Biochemist: A phenylalanine on one of the target's helices sits against loops from both antibody chains. It belongs to an HMG box domain-containing protein from Rhabditida, with this sequence: MTKKKSNGFMFFADSRRAFYEAEAGCNFGSKRLVERAADDWKQMSHTEQEHWKTESKRRAEEQL

The starting antibody Fv is: VH: EVQLVESGGGLVQPGGSLRLSCAASGFTFSSYHMNWVRQAPGKGLEWVSYIHRTGDDTYYADSVKGRFTISRDNAKNSLYLQMNSLRAEDTAVYYCARQAGQGAPYDLSLALEYWGQGTLVTVSS VL: DIVMTQSPLSLPVTPGEPASISCRSSQSLLITNGYNLLDWYLQKPGQSPQLLIYLASNRASGVPDRFSGSGSGTDFTLKISRVEAEDVGVYYCMQSGRPKTFGQGTRLEIK

Backbone model:
């Protein structure tokens, strides 16, 4: 059984997609996006990660 | 203090090979993507190559693809550029450059934040 | 490859006066998240390049506030509100997507 990435992480990854694709010069599928974003996420402080978790919740509430 | 020091430049004949090194200090080298940029004498800047902080991804300018190889040794805080099949148009000062960090939520950039002093490569008969 | 075109290529300026450098790209640098992948660098005589502006309008650490960047899409401008002697050198714009490409450079000189 594979654990899902958190909503905060996926929001971070989606926000970084445009940068990662520009850096590489090509489009990313979901697997490559998650792999690249996970490397960056692990470098982030707890405070930085909490920012993305909070922003993900705020955006989800706006969609309702 | 962030420092990047290139070495290994020199005079080489066309068709020859040369290996450039870049020694990094004053920061966590393994946290940063690195690039090589060159400048022909009296000319502008040309991007050469990129390597991901882990070394897993590399990209090259079309002008050097298949001839140059970027690599890094994170344990030694060192970046390398192996240059094979050198041509006269490869004559330039070669800079290593640290790409801007990606950790903070407000520092989203692909810019080349710090540059070394450069090392001169001359390809001539 | 995205072609970056700077103007003017030579810019003589009297100290204390403003300067403006234009950079135009062959394709839009505005990516889908709203950022422009455009940076400015200065290469002072005998030195390596240094970053001045990233993402079109953000000053790098230690860069004086007399430097400002603006623009979006394909047209960008670097402004120096009051040129000082230490500002002499060649200014390059760069689009930072792959492959990274630079403008030809603008040589700023004191006249």

Numbering is sequential along each chain. H: and L: mark heavy and light chain residues, and target residues have no prefix. What surrounds that phenylalanine?

Structural biologist: It is F19, cradled by L:I31, L:N33, L:Y35, L:L37 and H:L108. Nearby E23 accepts hydrogen bonds from H:Y50 and H:Q99, while CDR-H2 forms salt bridges with R32, R36 and D39. All the structures and changes in binding here come from computation, not measurement.

Biochemist: What does a candidate with H:Y59→K and L:R98→K do?

Structural biologist: Predicted affinity falls sharply. Originally, H:Y59 lies against A24 and hydrogen-bonds to R32, while L:R98 hydrogen-bonds to the backbone of A22 and A24. Lysine at H:59 might be repelled by R32, but the candidate has no reliable pose to check.

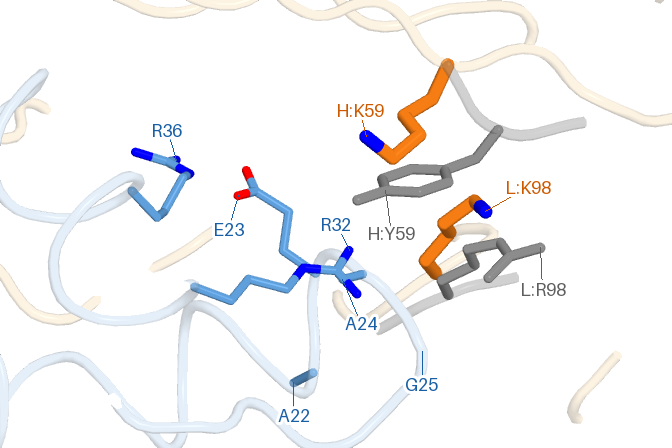
L:R98→K and H:Y59→K near A22, A24 and R32, with old side chains gray, new ones orange and target residues blue. The close-ups each come from a single predicted structure, whose polar contacts are dashed; some don't hold up in repeat predictions, and the text doesn't count them.

Biochemist: How about H:Y50→I with H:L108→S?

Structural biologist: That is far inferior by the score. Isoleucine cannot keep the tyrosine's hydrogen bond to E23, and serine in CDR-H3 retains F19 but no longer reaches R16. New bonds from H:H33 to E23 and H:R53 to D40 apparently do not compensate.

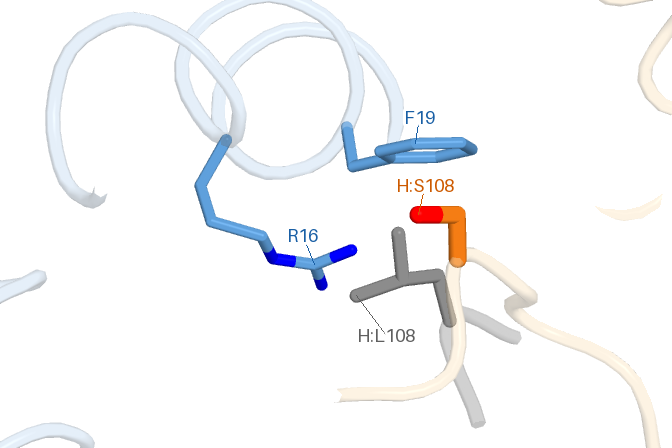
H:L108→S beside R16 and F19.

Biochemist: And H:Y50→R, H:R53→E and H:G103→L together?

Structural biologist: They are predicted to impair binding severely, and the placement becomes uncertain. H:R53 normally pairs with D39, so glutamate would put like charges together. The tyrosine that bonds to E23 also disappears, so the blame cannot be assigned.

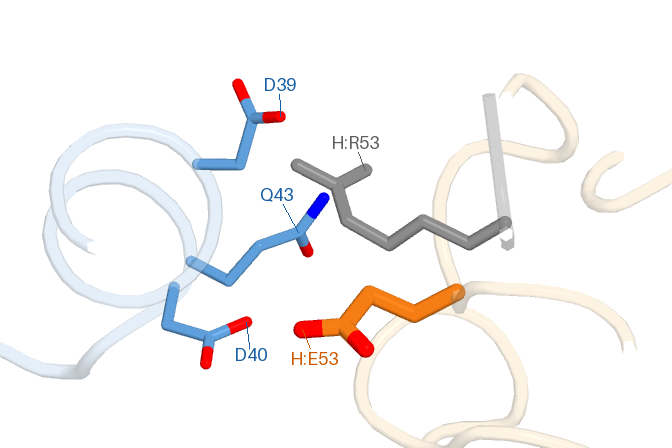
H:R53→E near D39, D40 and Q43.

Biochemist: What happens with H:P105→I, H:L108→F and L:L37→R?

Structural biologist: Predicted affinity drops steeply, with no dependable model of the complex. The proline rests on H51 and W52, and both leucines touch F19. Putting a charged arginine against that nonpolar ring is one plausible cost.

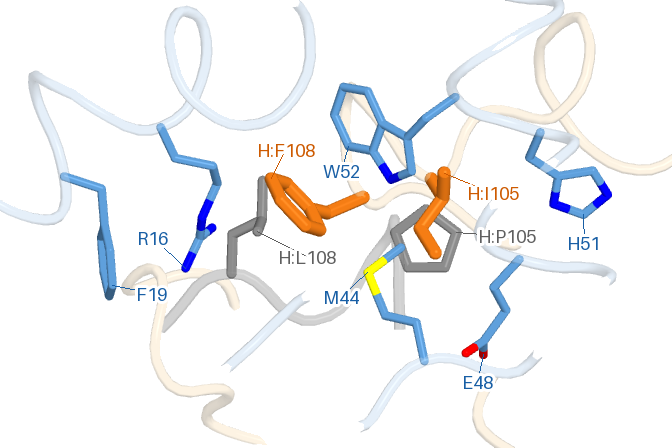
H:P105→I and H:L108→F with R16, F19, H51 and W52.

Biochemist: Suppose CDR-H3 takes H:A104→V, H:L108→F and H:L110→Y.

Structural biologist: The set is predicted to be very damaging. H:A104 only grazes R16 and E48, but H:L110 fits against A22 and E23, where tyrosine may be too bulky. Without a trustworthy pose, that remains a guess.

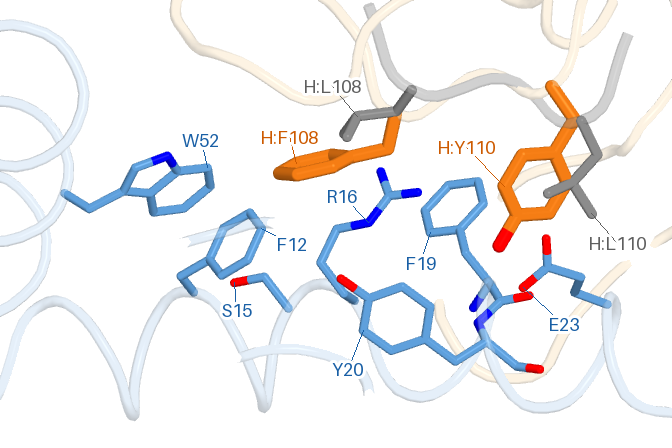
H:L110→Y and H:L108→F near R16, F19 and E23.

Biochemist: What about H:Y50→T and H:Y59→W?

Structural biologist: This candidate is inferior by the score. Threonine hardly reaches E23, and tryptophan covers E23 and A24 but gives up the bond to R32. H:R53 gains a salt bridge to D40, yet losing the hydrogen bonds of both tyrosines probably matters more.

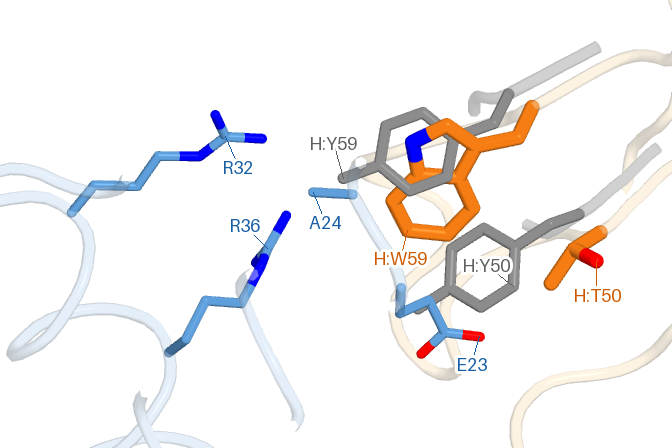
H:Y59→W and H:Y50→T with E23, A24, R32 and R36.

Biochemist: How do H:L110→W, L:T32→F and L:R98→Y fare?

Structural biologist: Predicted affinity falls a long way, and no clear pose emerges. L:T32 just brushes A18, whereas the other two lie close against the stretch from A22 to A24. Large rings could crowd that small-residue surface.

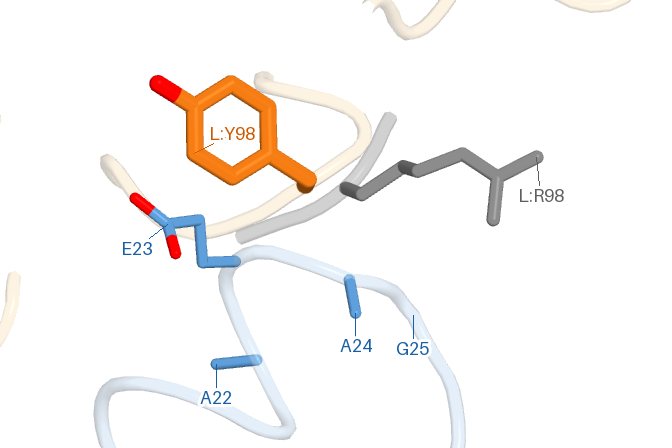
L:R98→Y beside A22, E23, A24 and G25.

Biochemist: And L:R98→Y with H:Y50→P and L:G97→D?

Structural biologist: By the score, it is greatly inferior. Proline removes the hydroxyl that bonds to E23 and may distort its strand. Aspartate replaces a glycine at the edge of A22, bringing negative charge toward an acidic stretch. Both are inferences, since the pose is unresolved.

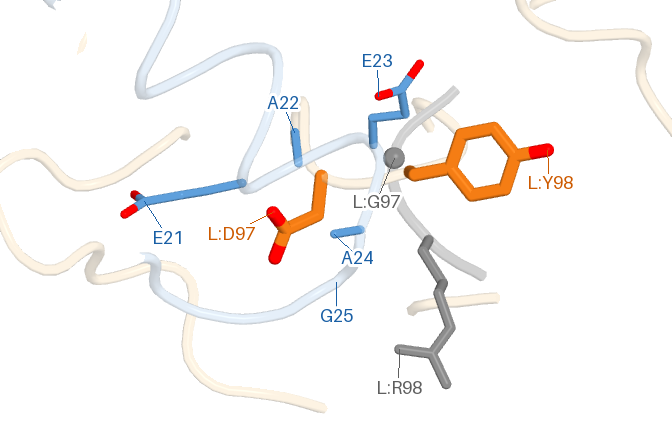
L:R98→Y and L:G97→D near E21, A22, E23 and A24.

Biochemist: Take H:Y59→Q, H:L108→I and L:I31→Y.

Structural biologist: Binding is predicted to be badly impaired. L:I31 in CDR-L1 sits on A18 and F19, and H:L108 on R16 and F19. Reshaping both may spoil the fit around the ring, while H:59 also loses its tyrosine. No reliable structure separates these effects.

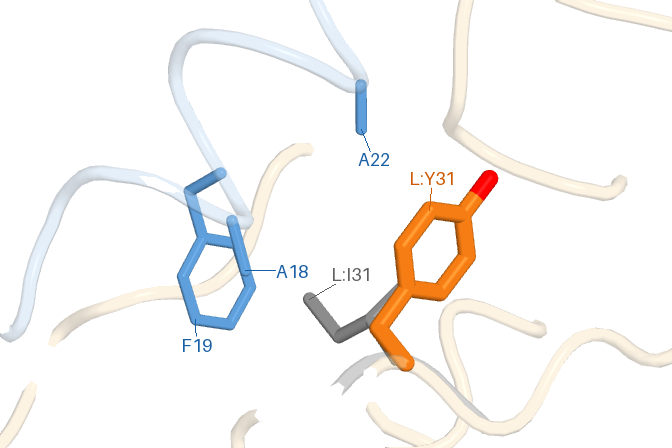
L:I31→Y next to A18, F19 and A22.

Biochemist: What comes of H:R53→K, H:Y59→L and H:G103→Y?

Structural biologist: They are predicted to be tolerated, with essentially no change. Lysine stays positive, pairing with D40 instead of D39 and bonding to Q43. Leucine makes no lasting contact, and the new tyrosine only skims E48. The bonds from H:Y50 to E23 and L:R98 to A22 vanish, but H:H33 engages E23, the H:A104 backbone bonds to R16, and L:L55 meets F19. These shifts may cancel out, and the starting design remains the best so far.

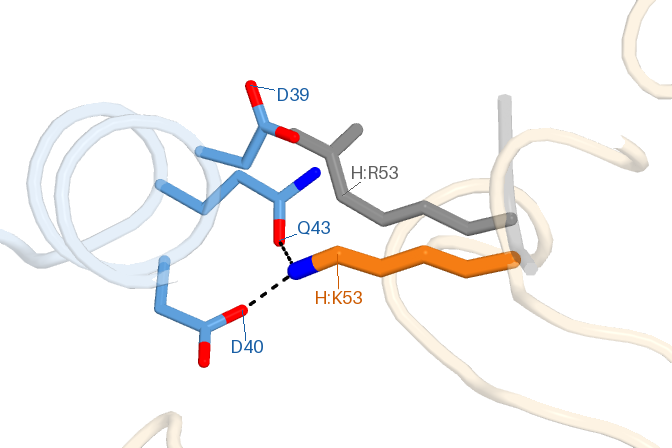
H:R53→K with D39, D40 and Q43.

Biochemist: What of H:T54→N with L:R98→N?

Structural biologist: Predicted affinity rises. Threonine scarcely touches D39, whereas the asparagine amide hydrogen-bonds to it, and neighboring H:R53 adds a salt bridge to D40. In CDR-L3, L:N98 keeps the arginine's contacts with A22 and A24, so those need no positive charge. The gain plausibly comes from the acidic patch, though neither replacement is seen alone. Both carry forward into the best design so far.

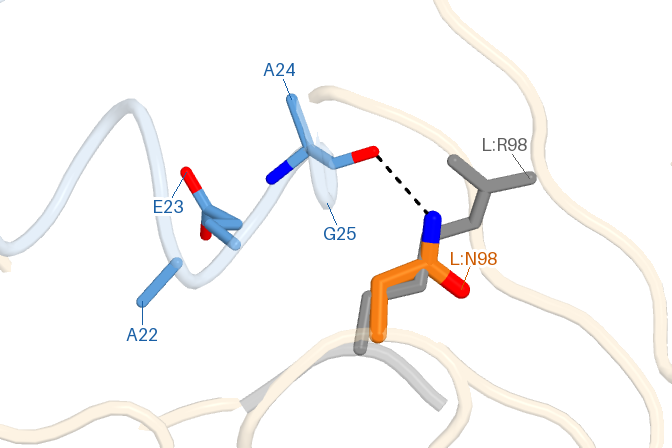
L:R98→N beside A22, E23, A24 and G25.

Biochemist: On that background, what do H:D56→F, L:Y35→F and L:G97→N do?

Structural biologist: They are predicted to impair binding. H:D56 forms a salt bridge with R36, which phenylalanine cannot do. H:D57 also lets go of R32 and R36, and H:Y59 of R32. The light chain replacements keep similar contacts with F19 and A22. Despite new hydrogen bonds elsewhere, the broken charge network is the likely cause.

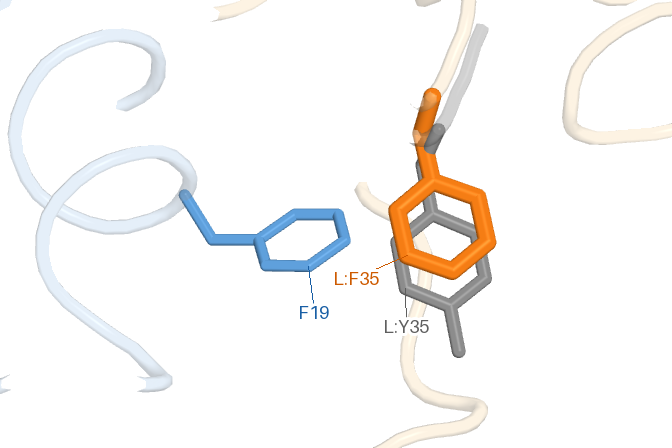
L:Y35→F beside F19.

Biochemist: And H:G103→T, H:P105→F and H:L108→Y?

Structural biologist: This candidate is superior by the score. Tyrosine keeps the leucine's contacts with R16 and F19, extends to Y20 and hydrogen-bonds to E23, which H:H33 now engages too. H:F105 lies on E48 and H51, where proline met H51 and W52, and H:T103 makes no persistent contact. A ring with a polar tip seems well suited to H:108, but the credit is shared. All three join the best design so far.

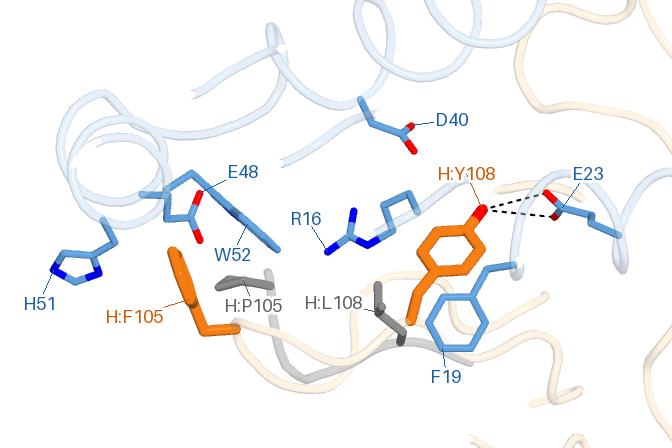
H:L108→Y and H:P105→F with R16, F19, E23, E48, H51 and W52.

Biochemist: From there, how about H:N54→Y, H:Y108→M and L:N98→I?

Structural biologist: Predicted affinity falls heavily. H:Y54 merely rests against D39, and H:R53 no longer packs there. Methionine preserves the packing on R16, F19 and Y20 but not the bond to E23. Isoleucine keeps the backbone bond to A22 but loses A24. Packing appears a poor substitute for these hydrogen bonds.

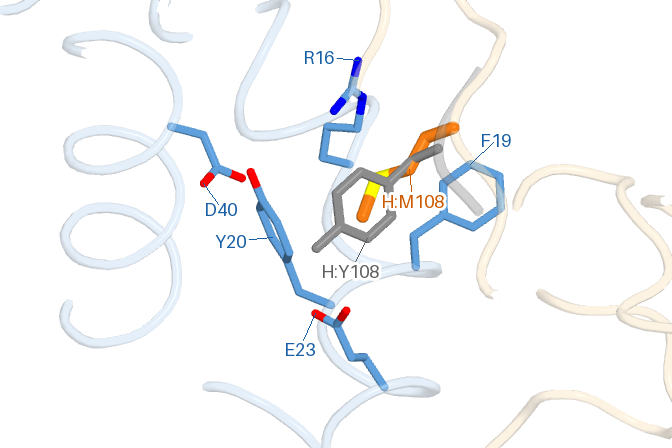
H:Y108→M with R16, F19, Y20 and E23.

Biochemist: What about H:L110→V, L:L37→K and L:N98→V?

Structural biologist: These are predicted to be highly damaging, leaving no credible pose. Valine may fall short of the leucine's contacts with A22 and E23, lysine brings charge beside F19, and L:98 loses its amide next to A24. Any of them could contribute.

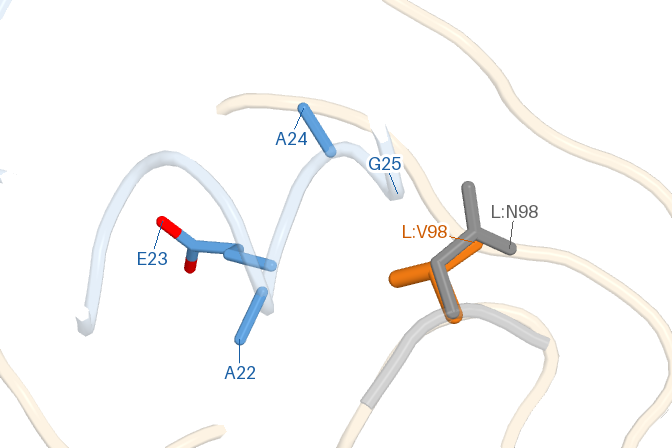
L:N98→V laid onto the earlier design's pose, near A22, E23, A24 and G25.

Biochemist: And H:Y59→I, H:Y108→F and L:Y35→F?

Structural biologist: The result is inferior by the score. Isoleucine keeps A24 but not the bond to R32. H:F108 holds R16 and F19 yet loses Y20 and E23, while L:F35 still meets F19. H:Y50 also releases E23, and L:N98 shifts from A24 to the E23 backbone. Fewer bonds to the E23 side chain may explain the decline.

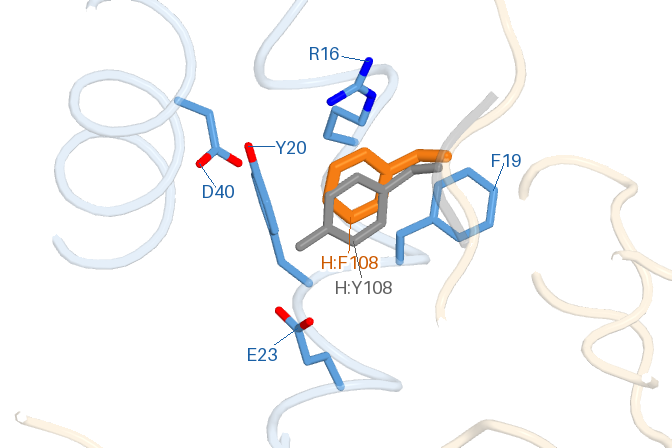
H:Y108→F with R16, F19, Y20 and E23.

Biochemist: What follows from H:Y59→F, L:Y35→F and L:L37→D?

Structural biologist: Predicted affinity plunges, and the pose is uncertain. H:59 loses the hydroxyl that reaches R32. L:F35 keeps its F19 contact in other candidates, so I suspect the aspartate more, as it puts charge where leucine meets F19.

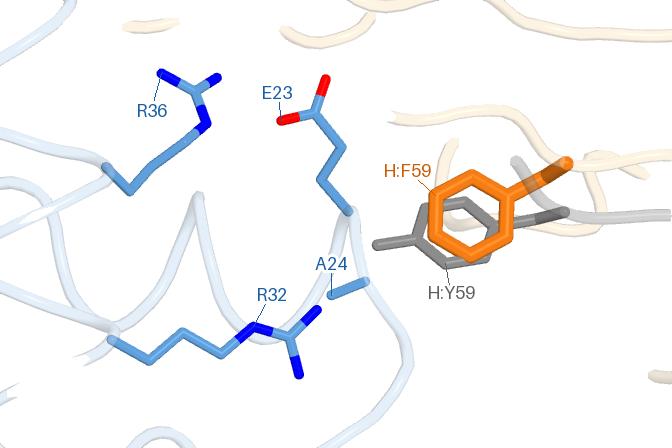
H:Y59→F near E23, A24, R32 and R36.

Biochemist: Which design is best overall?

Structural biologist: The one carrying H:T54→N, H:G103→T, H:P105→F, H:L108→Y and L:R98→N. It is superior to the start by the score, and its modelled interface is moderately confident. Its sequence is: VH: EVQLVESGGGLVQPGGSLRLSCAASGFTFSSYHMNWVRQAPGKGLEWVSYIHRNGDDTYYADSVKGRFTISRDNAKNSLYLQMNSLRAEDTAVYYCARQAGQTAFYDYSLALEYWGQGTLVTVSS VL: DIVMTQSPLSLPVTPGEPASISCRSSQSLLITNGYNLLDWYLQKPGQSPQLLIYLASNRASGVPDRFSGSGSGTDFTLKISRVEAEDVGVYYCMQSGNPKTFGQGTRLEIK

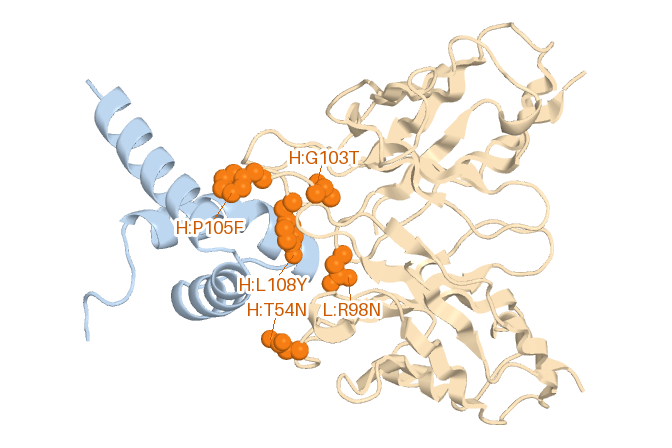
The whole final complex, with the target pale blue, the binder pale orange and side chains that differ from the start as orange spheres.

Biochemist: So what does this target want from a binder?

Structural biologist: The predictions favor an uncharged cradle for F19, built from L:I31, L:N33, L:Y35, L:L37 and H:Y108. Around E23 they favor hydrogen-bonding side chains at H:33, H:50, H:99 and H:108, with leucine alongside at H:110. CDR-H2 should complement the target's charges: acidic residues at H:56 and H:57 toward R32 and R36, and a basic H:53 with an amide at H:54 toward D39 and D40. Asparagine at L:98 suits the backbone of A22 and A24, and phenylalanine at H:105 fits against E48 and H51. Tyrosine at H:59 bridges A24 and R32, although one candidate manages without it.

They disfavor charge at L:37, an acid at H:53, large rings at H:110 or L:98, and removing the hydroxyls that reach E23. Since replacements always come in groups, these preferences for single positions remain inferences.